# A nanobody against a DUF3343 domain-containing protein

The surface covered by this nanobody lay on a DUF3343 domain-containing protein from Candidatus Coproplasma. It comprised two strands near the C-terminus, the loop joining them, the chain's two ends and a neighbouring loop, and it mixed nonpolar side chains with basic ones.

Target sequence: MTEILAVFRSRTQAIDCKTKLCAHGVPAAVVATPSELKLGCGFSVKFPAGIQKTAKLIIARAGYSAFYGYVSMISGPNGYFIKKR

Starting nanobody: EVQLVESGGGLVQAGGSLRLSCAASGSILSINEMGWYRQAPGKQRVVVASITSGGRTEYSNSVKGRFTISRDNAKNTVYLQMNSLKPEDTAVYYCWLEDSTYTPYWGQGTQVTVSS

This is the structural model for those sequences.
Amino acid sequence: MTEILAVFRSRTQAIDCKTKLCAHGVPAAVVATPSELKLGCGFSVKFPAGIQKTAKLIIARAGYSAFYGYVSMISGPNGYFIKKR
Amino acid sequence: EVQLVESGGGLVQAGGSLRLSCAASGSILSINEMGWYRQAPGKQRVVVASITSGGRTEYSNSVKGRFTISRDNAKNTVYLQMNSLKPEDTAVYYCWLEDSTYTPYWGQGTQVTVSS
Repeated sequence: MTEILAVFRSRTQAIDCKTKLCAHGVPAAVVATPSELKLGCGFSVKFPAGIQKTAKLIIARAGYSAFYGYVSMISGPNGYFIKKR
Repeated sequence: EVQLVESGGGLVQAGGSLRLSCAASGSILSINEMGWYRQAPGKQRVVVASITSGGRTEYSNSVKGRFTISRDNAKNTVYLQMNSLKPEDTAVYYCWLEDSTYTPYWGQGTQVTVSS
């Protein structure tokens, strides 16, 4: 199942984002931002691609200052790969 | 159950061309996107090119201007025309597909080898 990462440069904002998404029924988890993005140390909020429209609206309304953008995490036979959006 | 079958790989001299094909078959829902990624020995998997059902394309910077992705919607088939090949393009190329439920599928891969 394809998942979306909302990429943050702030751990606190990522945790708040995850909490806010979960409060709205969006299954979400905080994960380390994949090193493949070459953005240094950071945190991302992972949620299913199938609910991304709702999740993106919630994140847009929150207005997080440390929000960088979204990427797709796509599973393959040898792990996953990342596609910037 | 969706099956992806890649073809068109092989050995080619630097500067040459190859055309890869990937046909999707089985119980296929509507398709959001199809594309190619590649993996060379000891290296990370990287997306090469993708195309949406509406025809929008994306390319990695390393292949822009040399590779062209295209799609036959009626056949659920994606093509990758690879021109001006370089030894750095040597890799196993995998087709992938994302259906309308955001479920990914991938093929077994086809080897592309570019000799100097």

Residues are numbered sequentially along each chain, without an antibody numbering scheme. All structures, and all verdicts on whether binding rose, fell or held, were computed rather than measured. Each design was made from and compared with the reference, the best design up to that point, beginning with the starting nanobody.

## 1. E33L

E33L was predicted to lower affinity. In the reference, E33 of the binder's CDR1 formed salt bridges with target K83 and R85. Leucine has no charge to offer this basic pair, which may explain why the variant could not be placed reliably on the target.

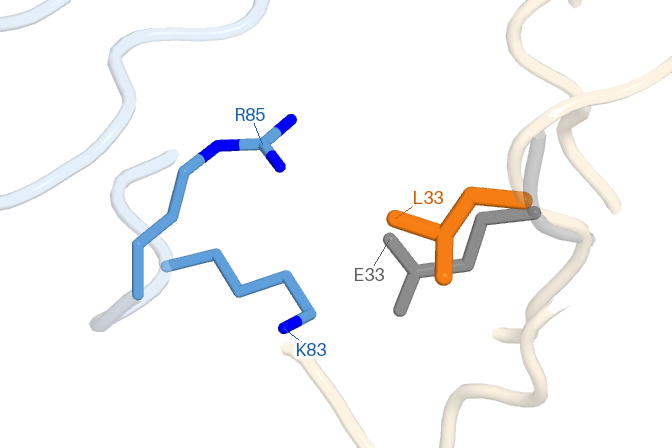
E33L beside target K83 and R85, with the old side chain gray, the new one orange and target residues blue. The close-ups each come from a single predicted structure, whose polar contacts are dashed; the text goes by what most predictions agree on, which may be fewer bonds.

## 2. P104G

The P104G variant was expected to bind more weakly than the reference. P104, in CDR3, had rested against target M1 and I74. Glycine removes that nonpolar ring and frees the backbone, and either effect could account for the uncertain binding mode that resulted.

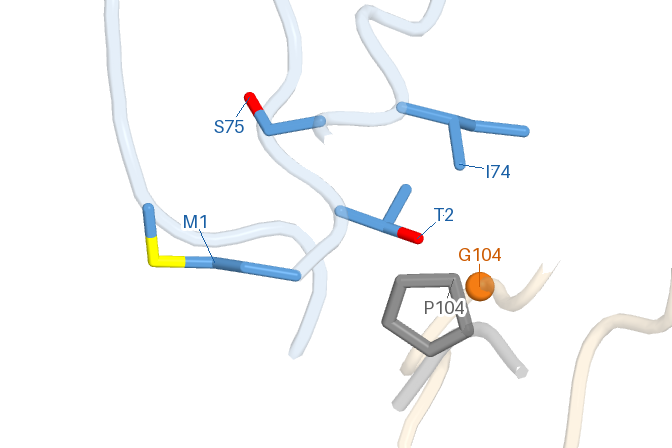
P104G with target M1, T2, I74 and S75.

## 3. E58D

For predicted binding, E58D was inconsequential. The shorter acid preserved the salt bridge from this CDR2 position to target K83, and the binder's framework residue V47 gained contact with the same lysine. Either side-chain length appeared adequate here, and the reference stayed as it was.

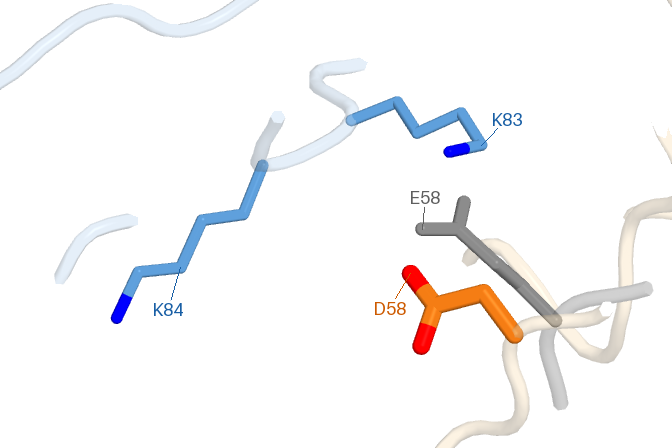
E58D near target K83 and K84.

## 4. E33D

What E33D produced was weaker predicted binding. Aspartate kept the charge with which binder E33 had engaged target K83 and R85, yet no dependable model of the complex emerged. Being one methylene shorter, it may have been less well placed to serve both partners.

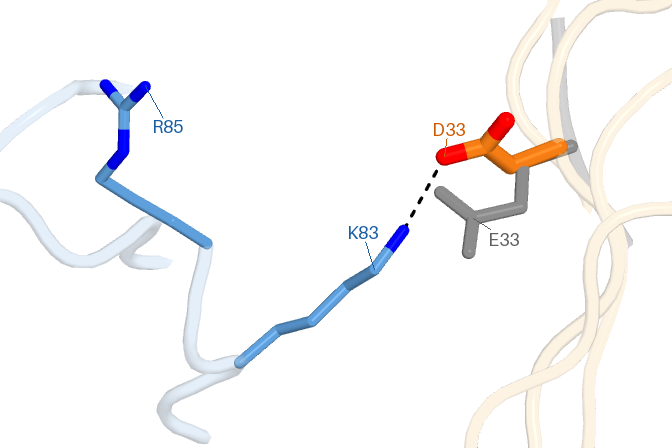
E33D facing target K83 and R85.

## 5. P104F

P104F lowered the computed affinity. A large aromatic group replaced the compact proline that had touched target M1 and I74, and the binder's placement became doubtful. Extra nonpolar surface was apparently no substitute for proline's size or shape.

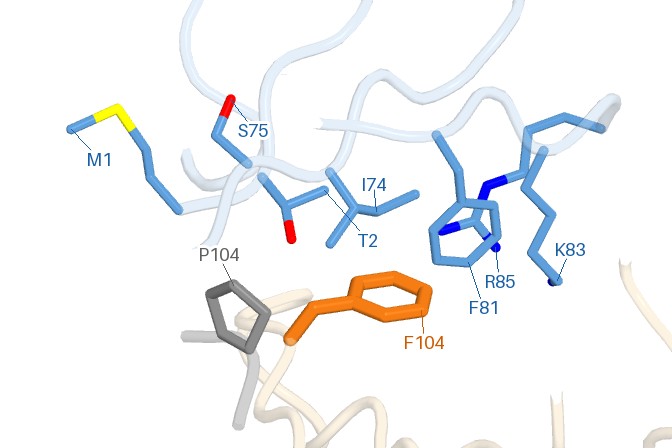
P104F amid target M1, T2, I74, S75, F81, K83 and R85.

## 6. W96L+T103I

The W96L+T103I variant was predicted to bind less well than the reference. Within CDR3, W96 had spanned target I74, F81 and K83, whereas T103 only grazed M1. The variant had no well-defined bound position. Losing the broad indole ring seemed the likelier cause, although the two swaps were not separated.

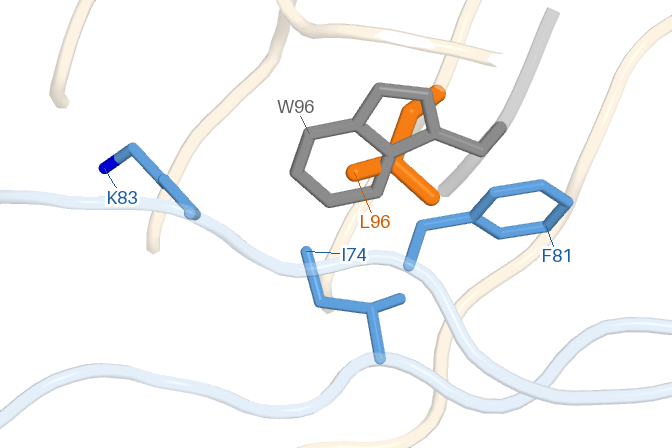
W96L with target I74, F81 and K83.

## 7. S50Y+P104S

For modelled binding, S50Y+P104S was harmful. S50 in CDR2 had made only glancing contact with target K83, while binder P104 lay against M1 and I74. Tyrosine could have crowded the lysine, and serine gave up proline's ring, but the unresolved complex left the blame undivided.

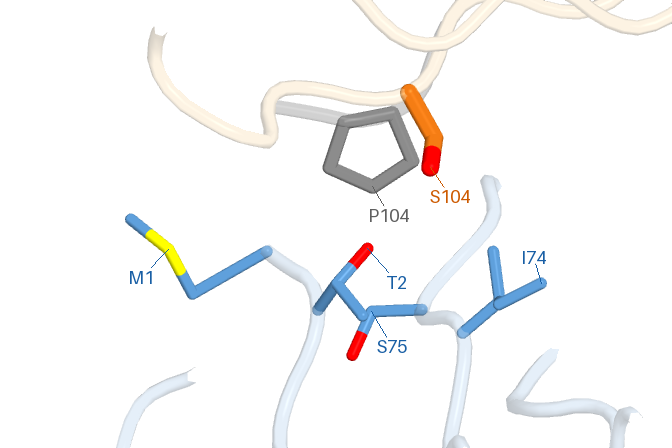
P104S near target M1, T2, I74 and S75.

## 8. E98N

What E98N yielded was weaker computed binding. E98 in CDR3 had been hydrogen-bonded to target T2, and with asparagine the docking became unreliable. An amide can also form hydrogen bonds, so glutamate's greater reach or its charge probably mattered.

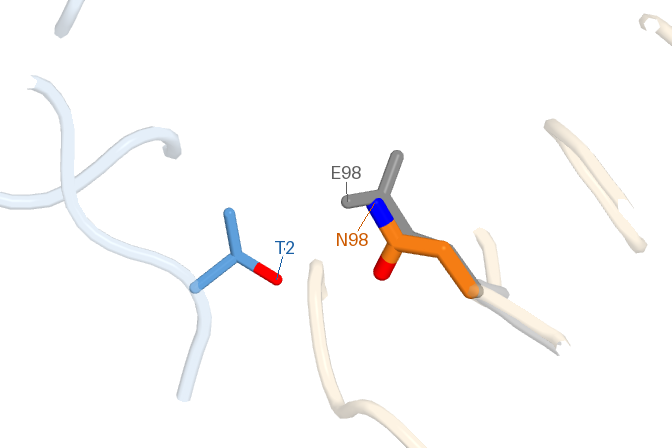
E98N and target T2, with the variant laid onto the earlier design's pose.

## 9. P104L

P104L reduced the predicted affinity. Leucine might seem a natural partner for target M1 and I74, which the binder's proline had contacted, but it gave no convincing bound arrangement. As with phenylalanine, hydrophobicity alone did not meet the needs of this position.

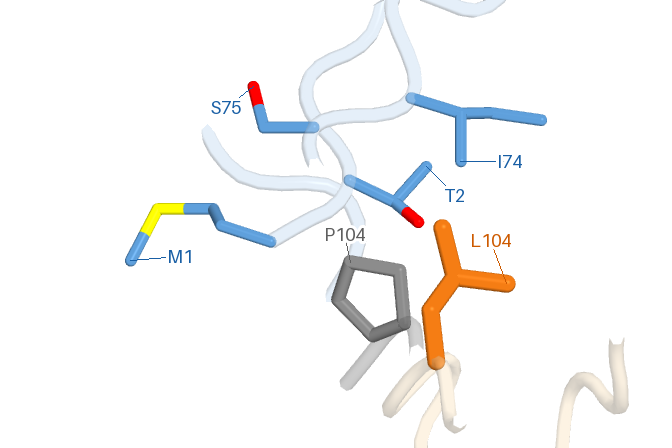
P104L beside target M1, T2, I74 and S75.

## 10. E33H+Y102H

The E33H+Y102H variant was expected to bind more weakly than the reference. Histidine removed the binder's negative charge opposite target K83 and R85. It also put a smaller ring in place of CDR3's Y102, which had lain against target A49 and G50 while its backbone hydrogen-bonded to T2. The complex was poorly defined, and either swap could have been responsible.

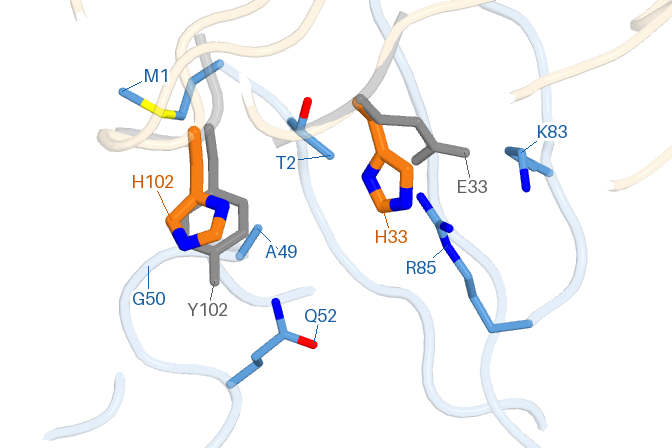
Y102H+E33H, laid onto the earlier design's pose, with target M1, T2, A49, G50, Q52, K83 and R85.

## 11. N32R+Y102W

For predicted binding, N32R+Y102W was beneficial. Binder W102 kept tyrosine's backbone hydrogen bonds to target T2 and its contacts with A49 and G50, and the larger ring also reached Q52. Position 32 in CDR1 had no persistent target contact before or after. In the framework, W106 gained contact with target I74, while R45 lost a hydrogen bond to the backbone of target Y80.

Wider aromatic coverage was a plausible explanation, but neither swap was tried alone. Both were carried forward in the new reference.

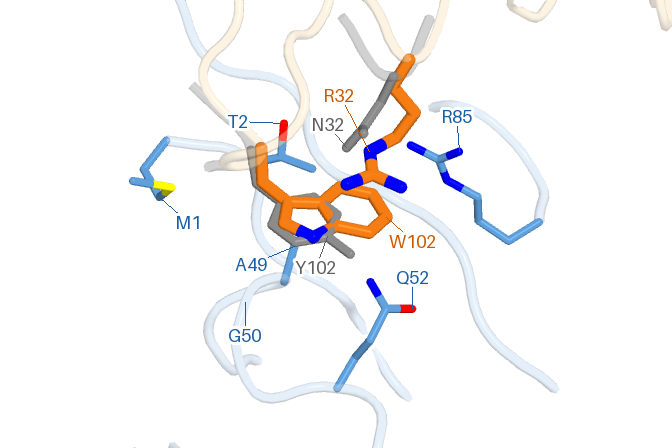
Y102W+N32R with target M1, T2, A49, G50, Q52 and R85.

## 12. W96F

What W96F produced was much weaker predicted binding. Phenylalanine kept an aromatic ring where the binder's tryptophan had covered target I74, F81 and K83, but the model no longer settled on a credible complex. This suggested that the full extent of the indole was needed to span those side chains.

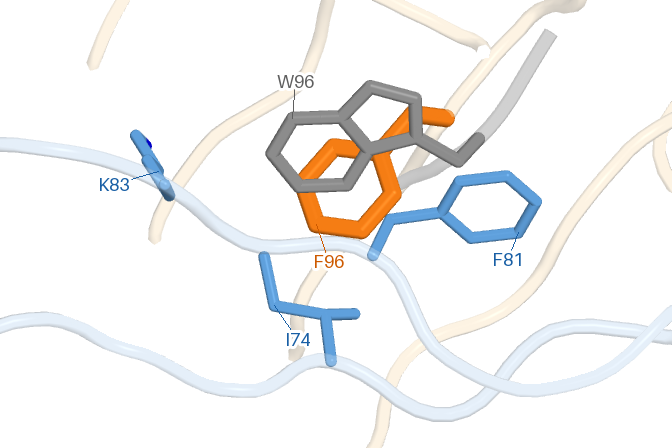
W96F against target I74, F81 and K83.

## 13. E33L+T101S

E33L+T101S sharply lowered the computed affinity, and the binding mode became unclear. T101 in CDR3 had only brushed target M1, whereas binder E33 had paired with K83 and R85. Since E33L alone had been unfavourable in design 1, the missing acid was the probable cause, though a contribution from T101S could not be excluded.

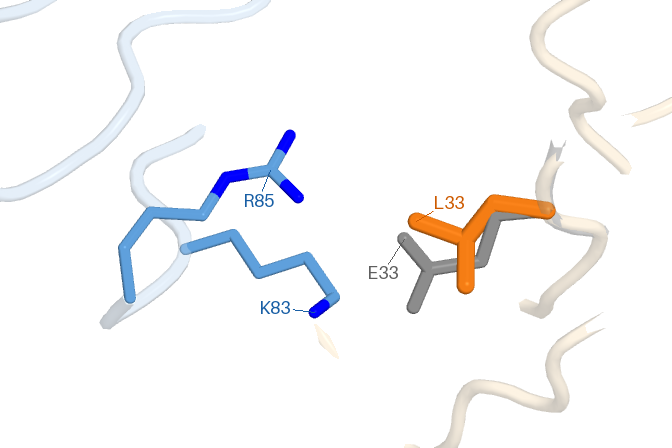
E33L with target K83 and R85, the variant laid onto the earlier design's pose.

## 14. E58D

The E58D variant was predicted to bind more strongly than the reference, which now carried N32R+Y102W. The contacts did not explain this, since the binder's salt bridge to target K83 dwindled to a marginal touch. The same swap had been neutral in design 3, so its value seemed to depend on the surrounding sequence. D58 joined the reference.

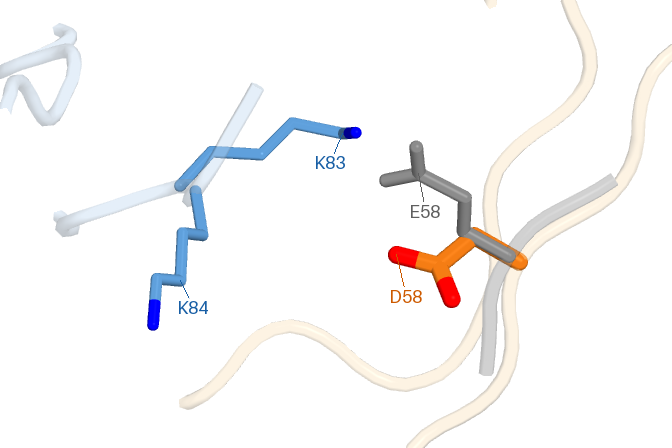
E58D alongside target K83 and K84.

## 15. P104N

For modelled binding, P104N was beneficial. Asparagine gave up proline's contact with target M1, stayed against I74 and added a hydrogen bond to T2. Binder D58 regained its salt bridge to target K83. Meanwhile, binder E98 lost its packing against T2, and W102 lost one of its backbone hydrogen bonds to that residue.

A compact amide may have supplied a well-placed polar contact that glycine, leucine and phenylalanine could not, and for which serine may be too short. Those residues, however, had been tried in the starting sequence, and serine only alongside S50Y. N104 was carried forward.

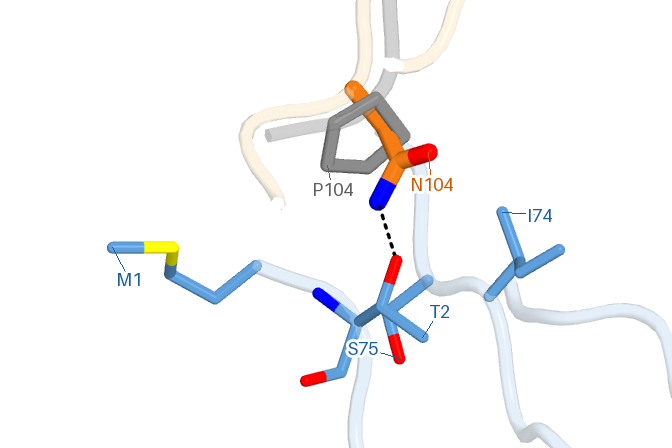
P104N with target M1, T2, I74 and S75.

## 16. E33D

What E33D gave in this reference was weaker predicted binding. The binder's aspartate did maintain both salt bridges to target K83 and R85. However, binder D58 lost its own bridge to K83, and framework Q44 lost contact with target E36. The shorter acid may have reached its partners at the cost of the fit elsewhere, consistent with design 4.

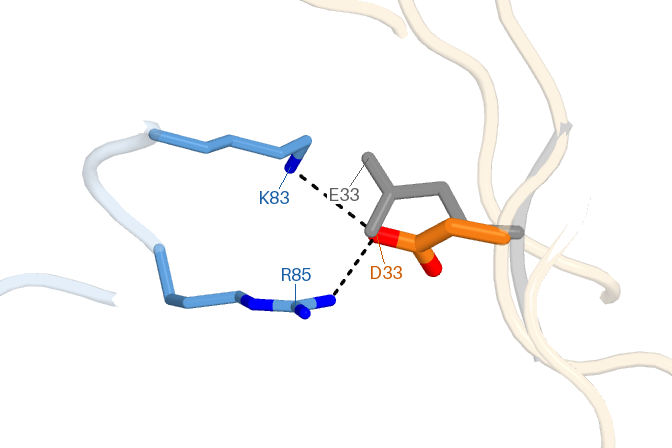
E33D between target K83 and R85.

## 17. T103R

T103R left the predicted affinity essentially unchanged. Arginine lay more fully against target M1 than the binder's threonine had, but formed no salt bridge. Added contact with this terminal residue seemed to be worth little, and the swap was not retained.

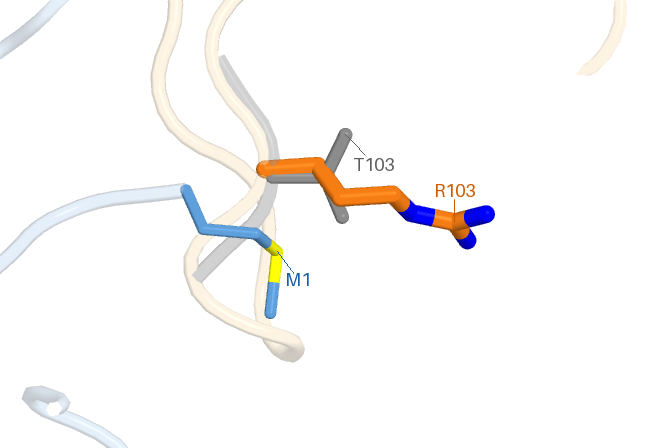
T103R next to target M1.

## 18. W96E

The W96E variant was expected to bind far more weakly than the reference. Glutamate could in principle pair with target K83, but it could not replace the binder's indole over nonpolar I74 and F81. No trustworthy complex was obtained, plausibly because a charge now sat where a broad ring had been.

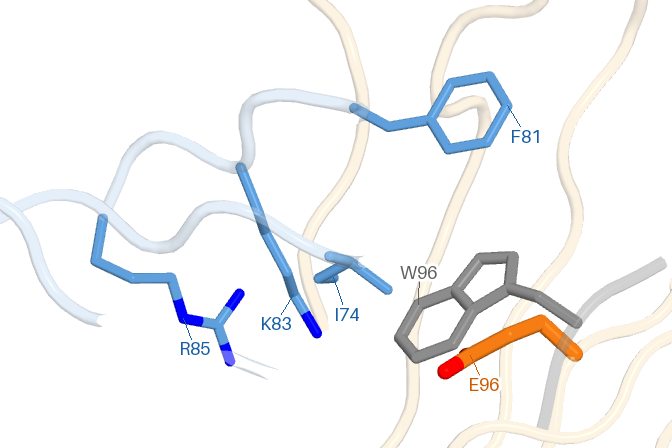
W96E with target I74, F81, K83 and R85.

## 19. N104D

For computed binding, N104D was very harmful, and the binder's position became indeterminate. N104 had hydrogen-bonded to target T2 while touching I74. Aspartate has nearly the same shape but lacks the amide's hydrogen-bond donor, and its charge may have been unwelcome beside I74 and the binder's own E98.

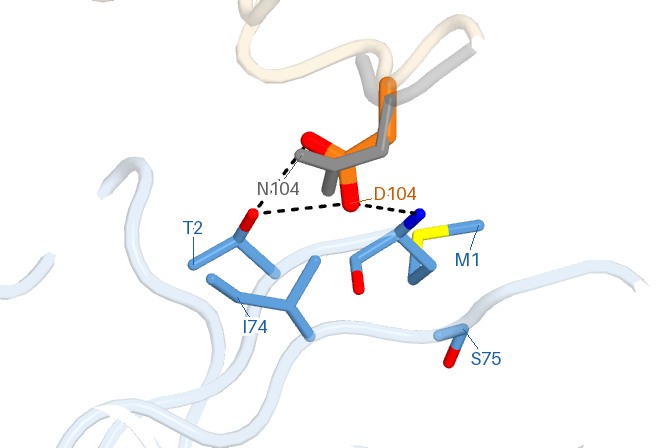
N104D near target M1, T2, I74 and S75.

## What the target asked of a binder

The best design was design 15, carrying N32R+E58D+Y102W+P104N. It was predicted to bind far better than the starting nanobody, although its interface was modelled with only moderate confidence.

Final nanobody: EVQLVESGGGLVQAGGSLRLSCAASGSILSIREMGWYRQAPGKQRVVVASITSGGRTDYSNSVKGRFTISRDNAKNTVYLQMNSLKPEDTAVYYCWLEDSTWTNYWGQGTQVTVSS

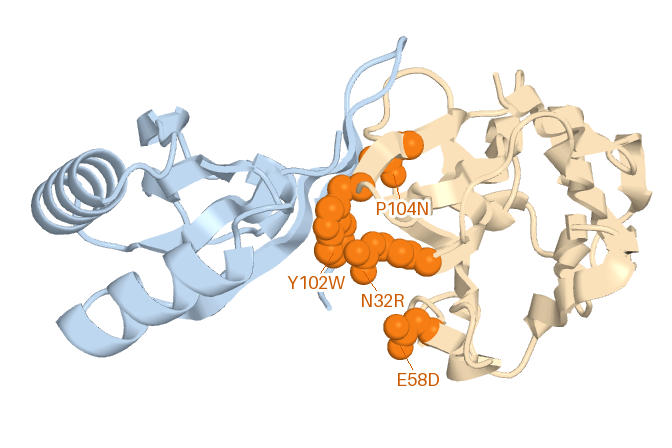
The whole final complex, with the target pale blue, the binder pale orange and side chains that differ from the start shown as orange spheres.

The predictions favoured a broad aromatic cover for target I74 and F81, supplied by binder W96 and supported by framework Y37, V47 and W106. W106 and R45 also engaged the target stretch from S75 to G79, though these framework residues were never varied.

Target K83 and R85 called for acids. Glutamate was preferred at binder position 33, where it bridged both, while aspartate served at 58. Glutamate was also preferred to asparagine at 98, where it finally contacted both T2 and R85.

Around target T2, the models favoured a backbone hydrogen bond from binder position 102, with tryptophan there (tested only alongside R32) covering A49 and Q52. They also favoured the neutral amide of asparagine at binder position 104.

The predictions argued against shrinking or charging W96, shortening or neutralising E33, and placing glycine, a bulky hydrophobic residue or aspartate at 104. Even swaps that preserved charge, aromaticity or shape were often costly in these models.